The surface this binder covers is a patch of aromatic and aliphatic side chains, with charged and polar residues around its rim. It spans strands, loops and short stretches of helix on an OmpA family protein from Croceimicrobium, and the sequence shown may be just one domain of that protein.

Target sequence: MLVFFEFDSHRIQTLEAQRLFEWLDDNGNRNAQLYVLEAHADNTGPTEYNDALKLKRAETVKDFLMRQGISGRKIVIRPESEIQEQTKPDFLYRRVRIILQ

The starting design is a helical minibinder of 87 residues: SKEEVFAEMSDEEVREAIASPINHLKIFAFRLRAHPEASEDIARIKRVIKEAKNGPKTRENAVELYSFLDEVEALARRLEEEARARQ

The predicted pose of the binder on its target:
Amino acid sequence: MLVFFEFDSHRIQTLEAQRLFEWLDDNGNRNAQLYVLEAHADNTGPTEYNDALKLKRAETVKDFLMRQGISGRKIVIRPESEIQEQTKPDFLYRRVRIILQ
Amino acid sequence: SKEEVFAEMSDEEVREAIASPINHLKIFAFRLRAHPEASEDIARIKRVIKEAKNGPKTRENAVELYSFLDEVEALARRLEEEARARQ
Repeated sequence: MLVFFEFDSHRIQTLEAQRLFEWLDDNGNRNAQLYVLEAHADNTGPTEYNDALKLKRAETVKDFLMRQGISGRKIVIRPESEIQEQTKPDFLYRRVRIILQ
Repeated sequence: SKEEVFAEMSDEEVREAIASPINHLKIFAFRLRAHPEASEDIARIKRVIKEAKNGPKTRENAVELYSFLDEVEALARRLEEEARARQ
């Protein structure tokens, strides 16, 4: 599952939250043993700022999952480096990937 | 590159990833209504949304859709900045 974000934001937009809620309501997605959150950014600012933004995005997704009844013990945040293409705005790079284990 | 990102995804993840740019394009089409010079851009956005909804959910189509979304975001930011500069 991929959760996308607006430029320079860690807020989950209403339609994106609806997608995530519906995905959780699908077979088995609420019953995973582990939820790994892989955070990304389009790297349009200083490195420290981008790293903080990745963490805030992952924390927002974690908080959403916990509000839906997922135990925080089952949620792991894993910020991960990606191939650096450019430092311009790129919607695809503004995401958190939820990996079920 | 966008191609490399989608190559690492499963087919299910690619299909799921198509819905988000469609939703964001609808938001931009609405925001662009504040700018009379954007009327043709709004029409193009609506056509791309329809094509993306009805077309195959391939990696190639996903790359094109996300590239188009980046163009629309840049347009909206530019027009909003220009409008602010005129005030």

At the outset, the binder's first helix lies against target L92 and Y93. Its second helix runs past target L2, F4, Q13, L15 and E16, and its fourth meets target F91 and F7. The structures and effects on binding described here are all a model's predictions, plausible estimates that no experiment has checked. Each round makes one replacement in the binder and compares the result with the best design so far.

What happens with I27S, in the binder's second helix? The modelled interaction gets much stronger. The isoleucine has no steady contact with the target, whereas the serine rests against target Q13. Nearby, binder N23 gains contact with target E16 and hydrogen bonds to both that residue and the backbone of target L15. A small polar side chain may let this part of the helix settle closer to a polar stretch of the target. I27S is carried forward.

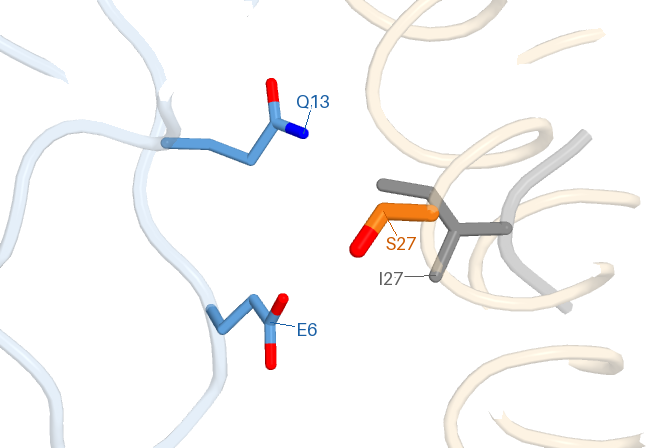
I27S is shown with target E6 and Q13, with the old side chain in gray, the new one in orange and the target's residues in blue. The close-ups each come from a single predicted structure, whose polar contacts are dashed; the text follows the consensus of the predictions, so the two can differ.

How does K2E, in the first helix, fare? It is inferior by the score. The lysine forms a salt bridge with target D90 and lies against target L92. Glutamate keeps the L92 contact but puts a negative charge beside D90, so the likely cost is an attraction turned into a repulsion.

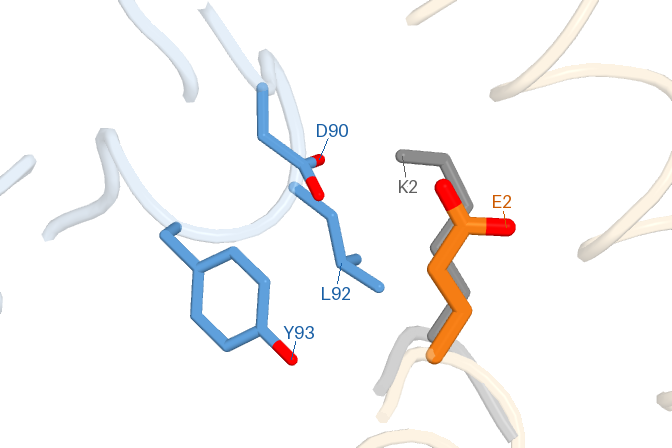
K2E is shown with target D90, L92 and Y93.

What does D70E do in the fourth helix? It comes out far behind in the prediction. Both acids hydrogen bond to the backbone of target F91, and both sit near the like charge of target D90. The longer glutamate also presses directly against D90, which may worsen the repulsion. Even a replacement that preserves charge can change where that charge sits.

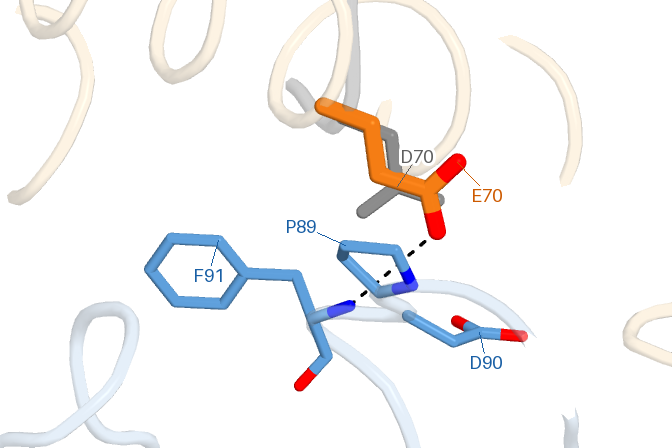
D70E is shown with target P89, D90 and F91.

Does V5L, in the first helix, make a difference? The score is about the same. Valine and leucine both nestle against target L92 and Y93, so this hydrophobic spot seems to accept either. The design keeps valine.

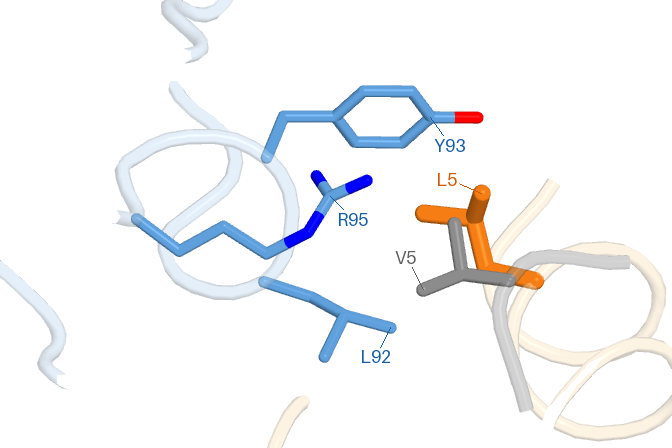
V5L is shown with target L92, Y93 and R95.

And what of F6L, at the next position? This replacement is computed to be favorable. Phenylalanine and leucine each touch target L92, so the contacts do not explain the gain, though the smaller side chain may fit more comfortably. F6L joins I27S in the best design so far, against which the following rounds are judged.

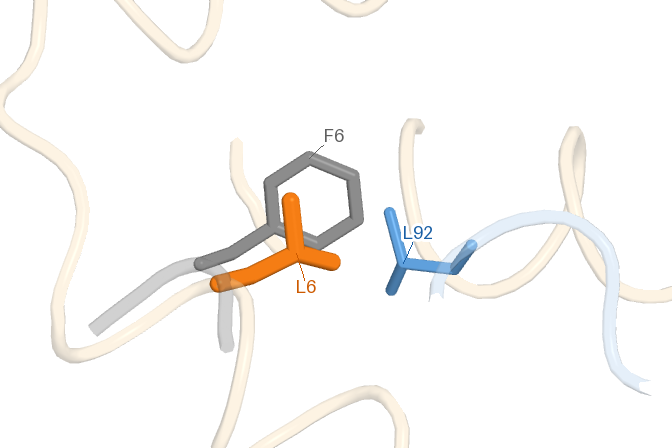
F6L is shown with target L92.

How does the design respond to L69F, in the fourth helix? The modelled interaction gets weaker. The ring touches target F91 just as the leucine does, but contacts along the second helix are rearranged. Binder H24, K26 and S27 lose their contacts with target F4, L15 and Q13, respectively. Binder E13 and E16 gain contacts with target L2, and binder P21 with target F91. The added bulk probably shifts how the binder sits.

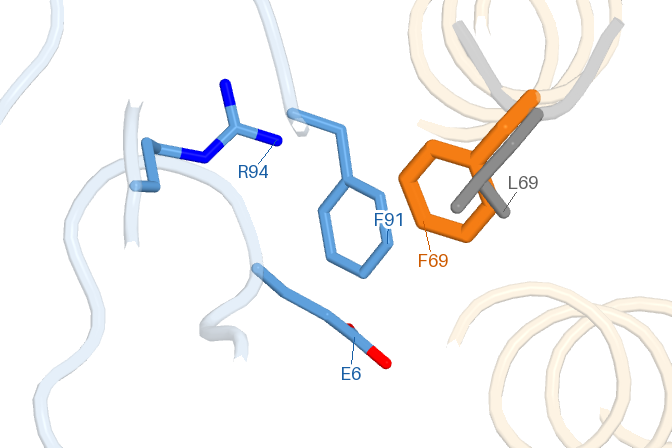
L69F is shown with target E6, F91 and R94.

What follows from S20Y, in the second helix? It is far inferior by the score. The serine sits against target F4 and hydrogen bonds to target E16. With tyrosine, the model cannot place the binder reliably, so there are no new contacts to interpret. A plausible reading is that the ring is too large for the space serine occupies.

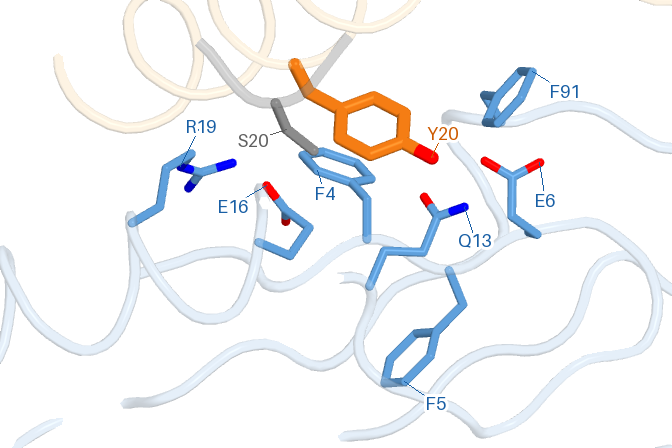
S20Y is shown with target F4, F5, E6, Q13, E16, R19 and F91.

Where does E16V, also in the binder's second helix, leave the design? It comes out roughly level in the prediction. The binder's glutamate forms a salt bridge with target R19, while valine instead touches target L2. The hydrophobic contact may offset the lost charge pair, or neither may count for much. Glutamate stays.

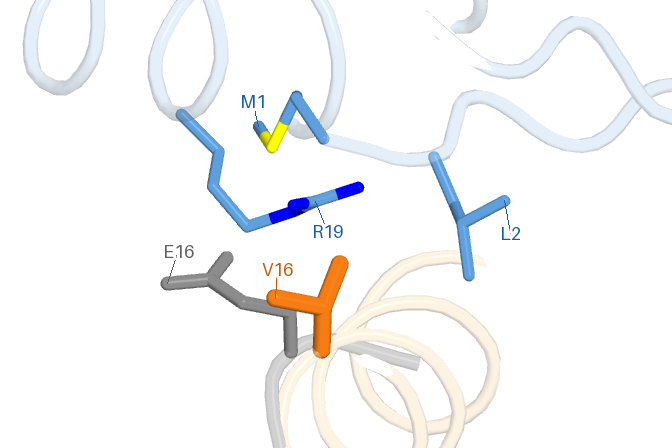
E16V is shown with target M1, L2 and R19.

What is the effect of its neighbor A17T? It is computed to be highly unfavorable. Alanine lies against target F4, and threonine touches both F4 and target L2. The extra contact brings no net benefit, perhaps because a branched side chain with a hydroxyl fits poorly against this hydrophobic strand. Threonine is also generally less suited to a helix than alanine.

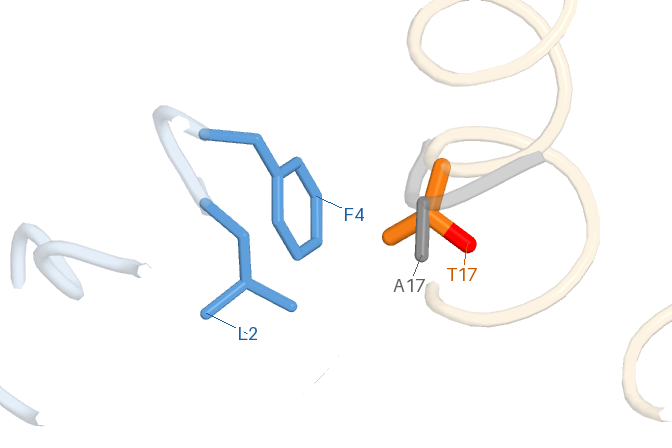
A17T is shown with target L2 and F4.

How does S20F turn out? The modelled interaction gets much weaker. Phenylalanine touches target F4, E16 and F91, but cannot make serine's hydrogen bond to target E16. Binder N23 also loses its hold on target E16, and binder H24 gives up its hydrogen bond to the backbone of target F4 while gaining one to target E6. Binder D70 comes up against target D90. The ring appears to disrupt the polar contacts around it.

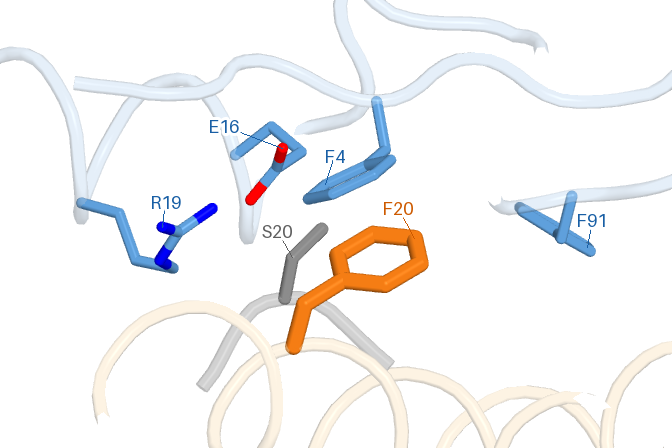
S20F is shown with target F4, E16, R19 and F91.

What does Y66G, in the fourth helix, bring? The design falls behind in the prediction. Tyrosine spans target F4, F91 and L92, whereas glycine only grazes F91. Binder H24 also loses contact with target F4 and Q13, and binder K2 with target L92, although new contacts form with target L2 and F91. Removing the ring probably leaves a gap in the hydrophobic center, and glycine may loosen the helix as well.

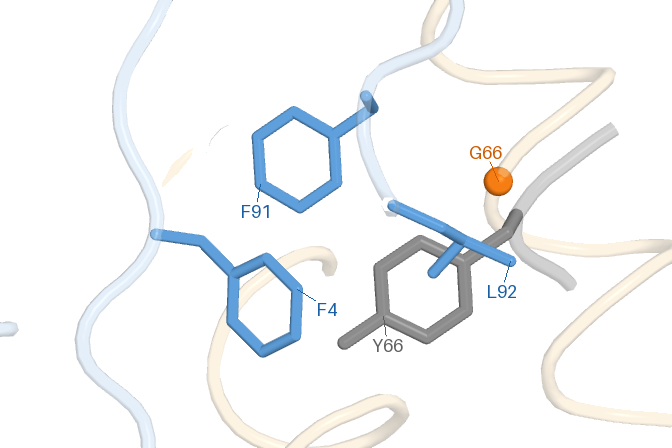
Y66G is shown with target F4, F91 and L92.

How is H24I, in the second helix, judged? It is markedly inferior by the score. Histidine touches target F4, Q13, E16 and F91 and hydrogen bonds to the F4 backbone. Isoleucine keeps only the F91 contact. Binder N23, S27 and F28 also lose contacts with target E16, Q13 and F91, respectively. A branched aliphatic side chain seems unable to fill the space that the flat ring occupies.

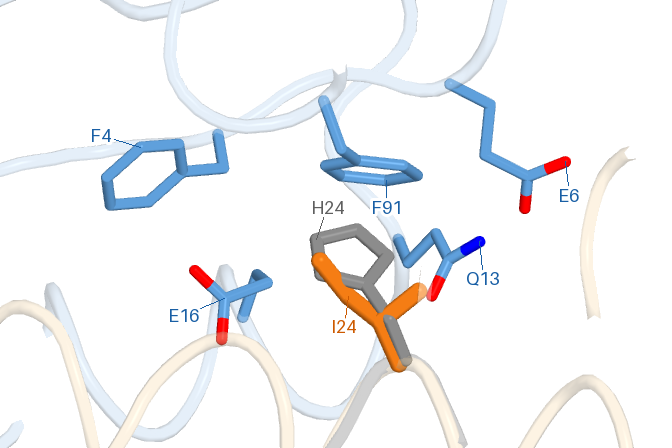
H24I is shown with target F4, E6, Q13, E16 and F91.

What happens with L69Y? It is computed to be strongly unfavorable. Tyrosine retains leucine's contact with target F91, but, as with phenylalanine here, binder H24, K26 and S27 come away from target F4, L15 and Q13. Binder H24 now hydrogen bonds to target E6, and binder P21 meets target F91. Both rings seem to displace the second helix, and tyrosine's hydroxyl may add to the crowding.

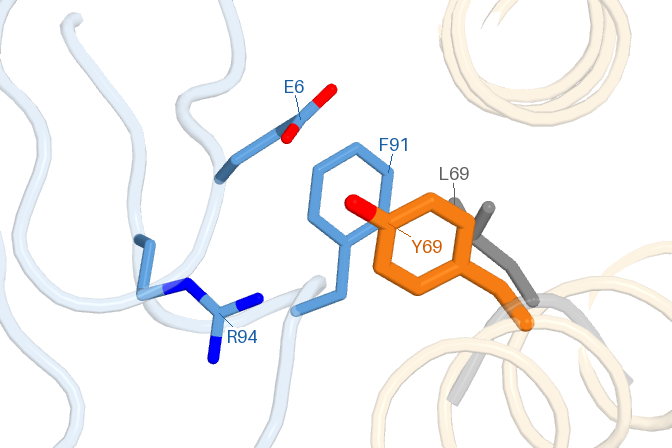
L69Y is shown with target E6, F91 and R94.

What does the model make of S20M? The design comes out well behind in the prediction. Methionine reaches target F4, E16 and R19, but serine's hydrogen bond is gone. Binder A17 loses target F4 and binder N23 loses target E16, and new hydrogen bonds from binder E16 and H24 do not make up for it. Since this flexible chain fares poorly along with both rings, position 20 probably needs a small residue, perhaps with serine's own hydrogen bond.

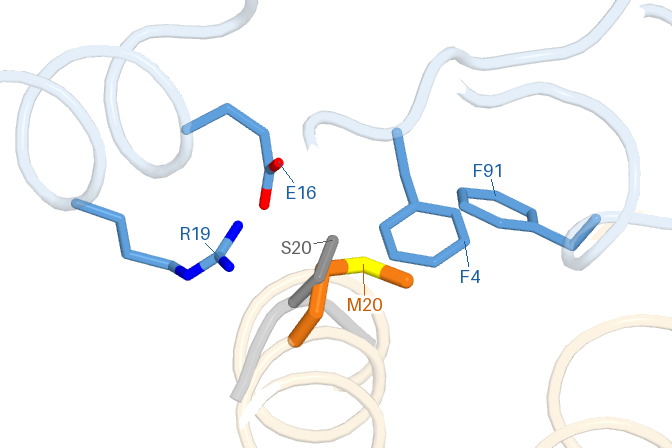
S20M is shown with target F4, E16, R19 and F91.

How does K2L compare? The modelled interaction weakens. Lysine's salt bridge to target D90 and its contact with target L92 give way to backbone hydrogen bonds with target T87 and Y93. The first helix seems to shift, as binder L6 leaves target L92, binder S1 trades target Y93 for target E85, and binder E8 pairs with target R95. Leucine and glutamate both remove the positive charge at position 2, which suggests that the D90 salt bridge helps hold this end in place.

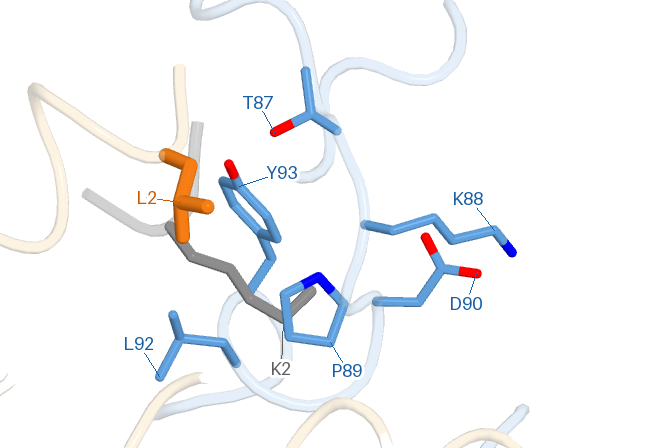
K2L is shown with target T87, K88, P89, D90, L92 and Y93.

What about S1V, at the binder's amino terminus? It is inferior by the score. Both residues hydrogen bond to target Y93 through their backbone, so the contacts leave the difference unexplained. A small polar residue may simply suit the end of the chain better.

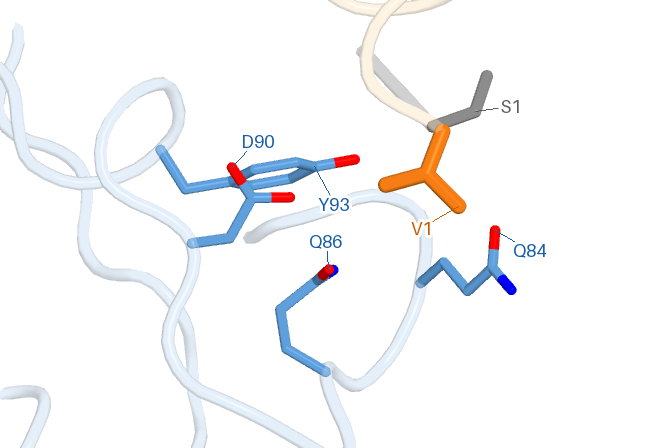
S1V is shown with target Q84, Q86, D90 and Y93.

What does E13Q, in the binder's second helix, change? It is computed to be unfavorable. Glutamate forms a salt bridge with target R97, while glutamine only brushes R97 and target L2. Binder S1 and E4 gain hydrogen bonds to target Q84, without offsetting the loss. Because glutamine is nearly the same shape as glutamate, the missing charge is the likely cause.

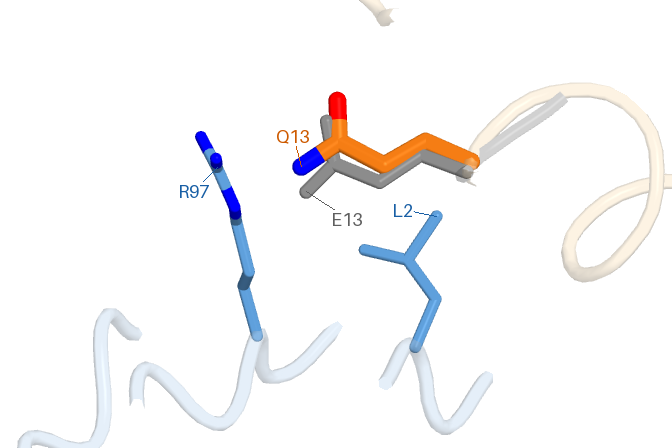
E13Q is shown with target L2 and R97.

How does H24F fare? The modelled interaction is essentially unchanged. Phenylalanine keeps histidine's contacts with target F4, Q13 and F91 and adds target E6, while giving up target E16 and the hydrogen bond to the F4 backbone. Binder N23 and K26 lose target E16 and L15, respectively, and the backbone of binder E16 gains a hydrogen bond to target R19. Set beside H24I, this suggests that a flat ring matters more here than the hydrogen bond. Histidine is retained.

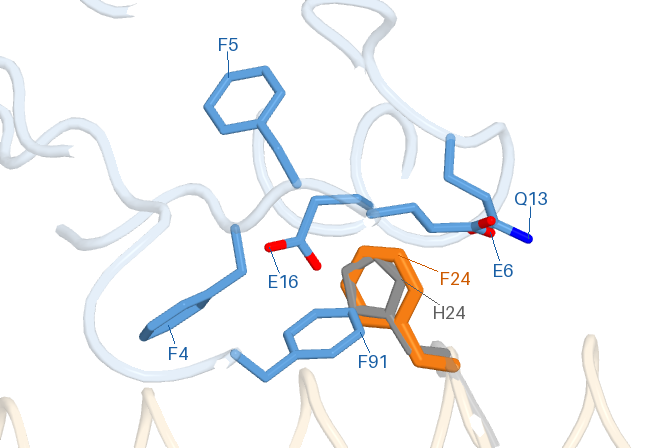
H24F is shown with target F4, F5, E6, Q13, E16 and F91.

What comes of R77M, in the fourth helix? The two designs are about even in the prediction. Arginine and methionine both lie against target F7, which suggests that the long nonpolar part of the side chain supplies this contact and the charge adds little. Arginine remains.

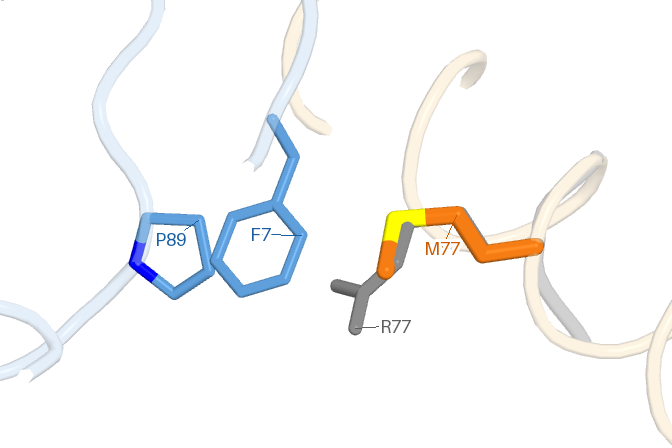
R77M is shown with target F7 and P89.

The best design overall carries I27S and F6L, and it is far superior to the start by the score, with a confidently predicted interface. Its sequence is: SKEEVLAEMSDEEVREAIASPINHLKSFAFRLRAHPEASEDIARIKRVIKEAKNGPKTRENAVELYSFLDEVEALARRLEEEARARQ

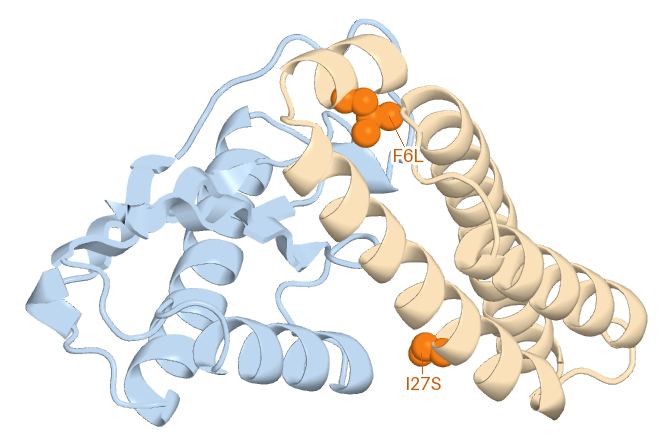
The whole final complex is shown with the target in pale blue, the binder in pale orange and the side chains that differ from the start as orange spheres.

For this target, the predictions favor a close fit around the hydrophobic center formed by its F4, F91 and L92. On the binder, that means tyrosine at 66, a flat ring such as histidine or phenylalanine at 24, and leucine at 6 and 69. They favor small side chains along the second helix, with alanine at 17 and serine at 20 against target F4, and serine at 27 beside target Q13, where it seems to help binder N23 reach target L15 and E16.

At the rim, the predictions favor a positive charge at binder position 2 for target D90, a negative charge at 13 for target R97, the shorter acid at 70, and serine over valine at 1. Binder positions 5, 16 and 77 each tolerate the alternative tried. The changes to avoid, as modelled, are added bulk at 17, 20 or 69, loss of the ring at 24 or 66, and more negative charge pressed toward target D90.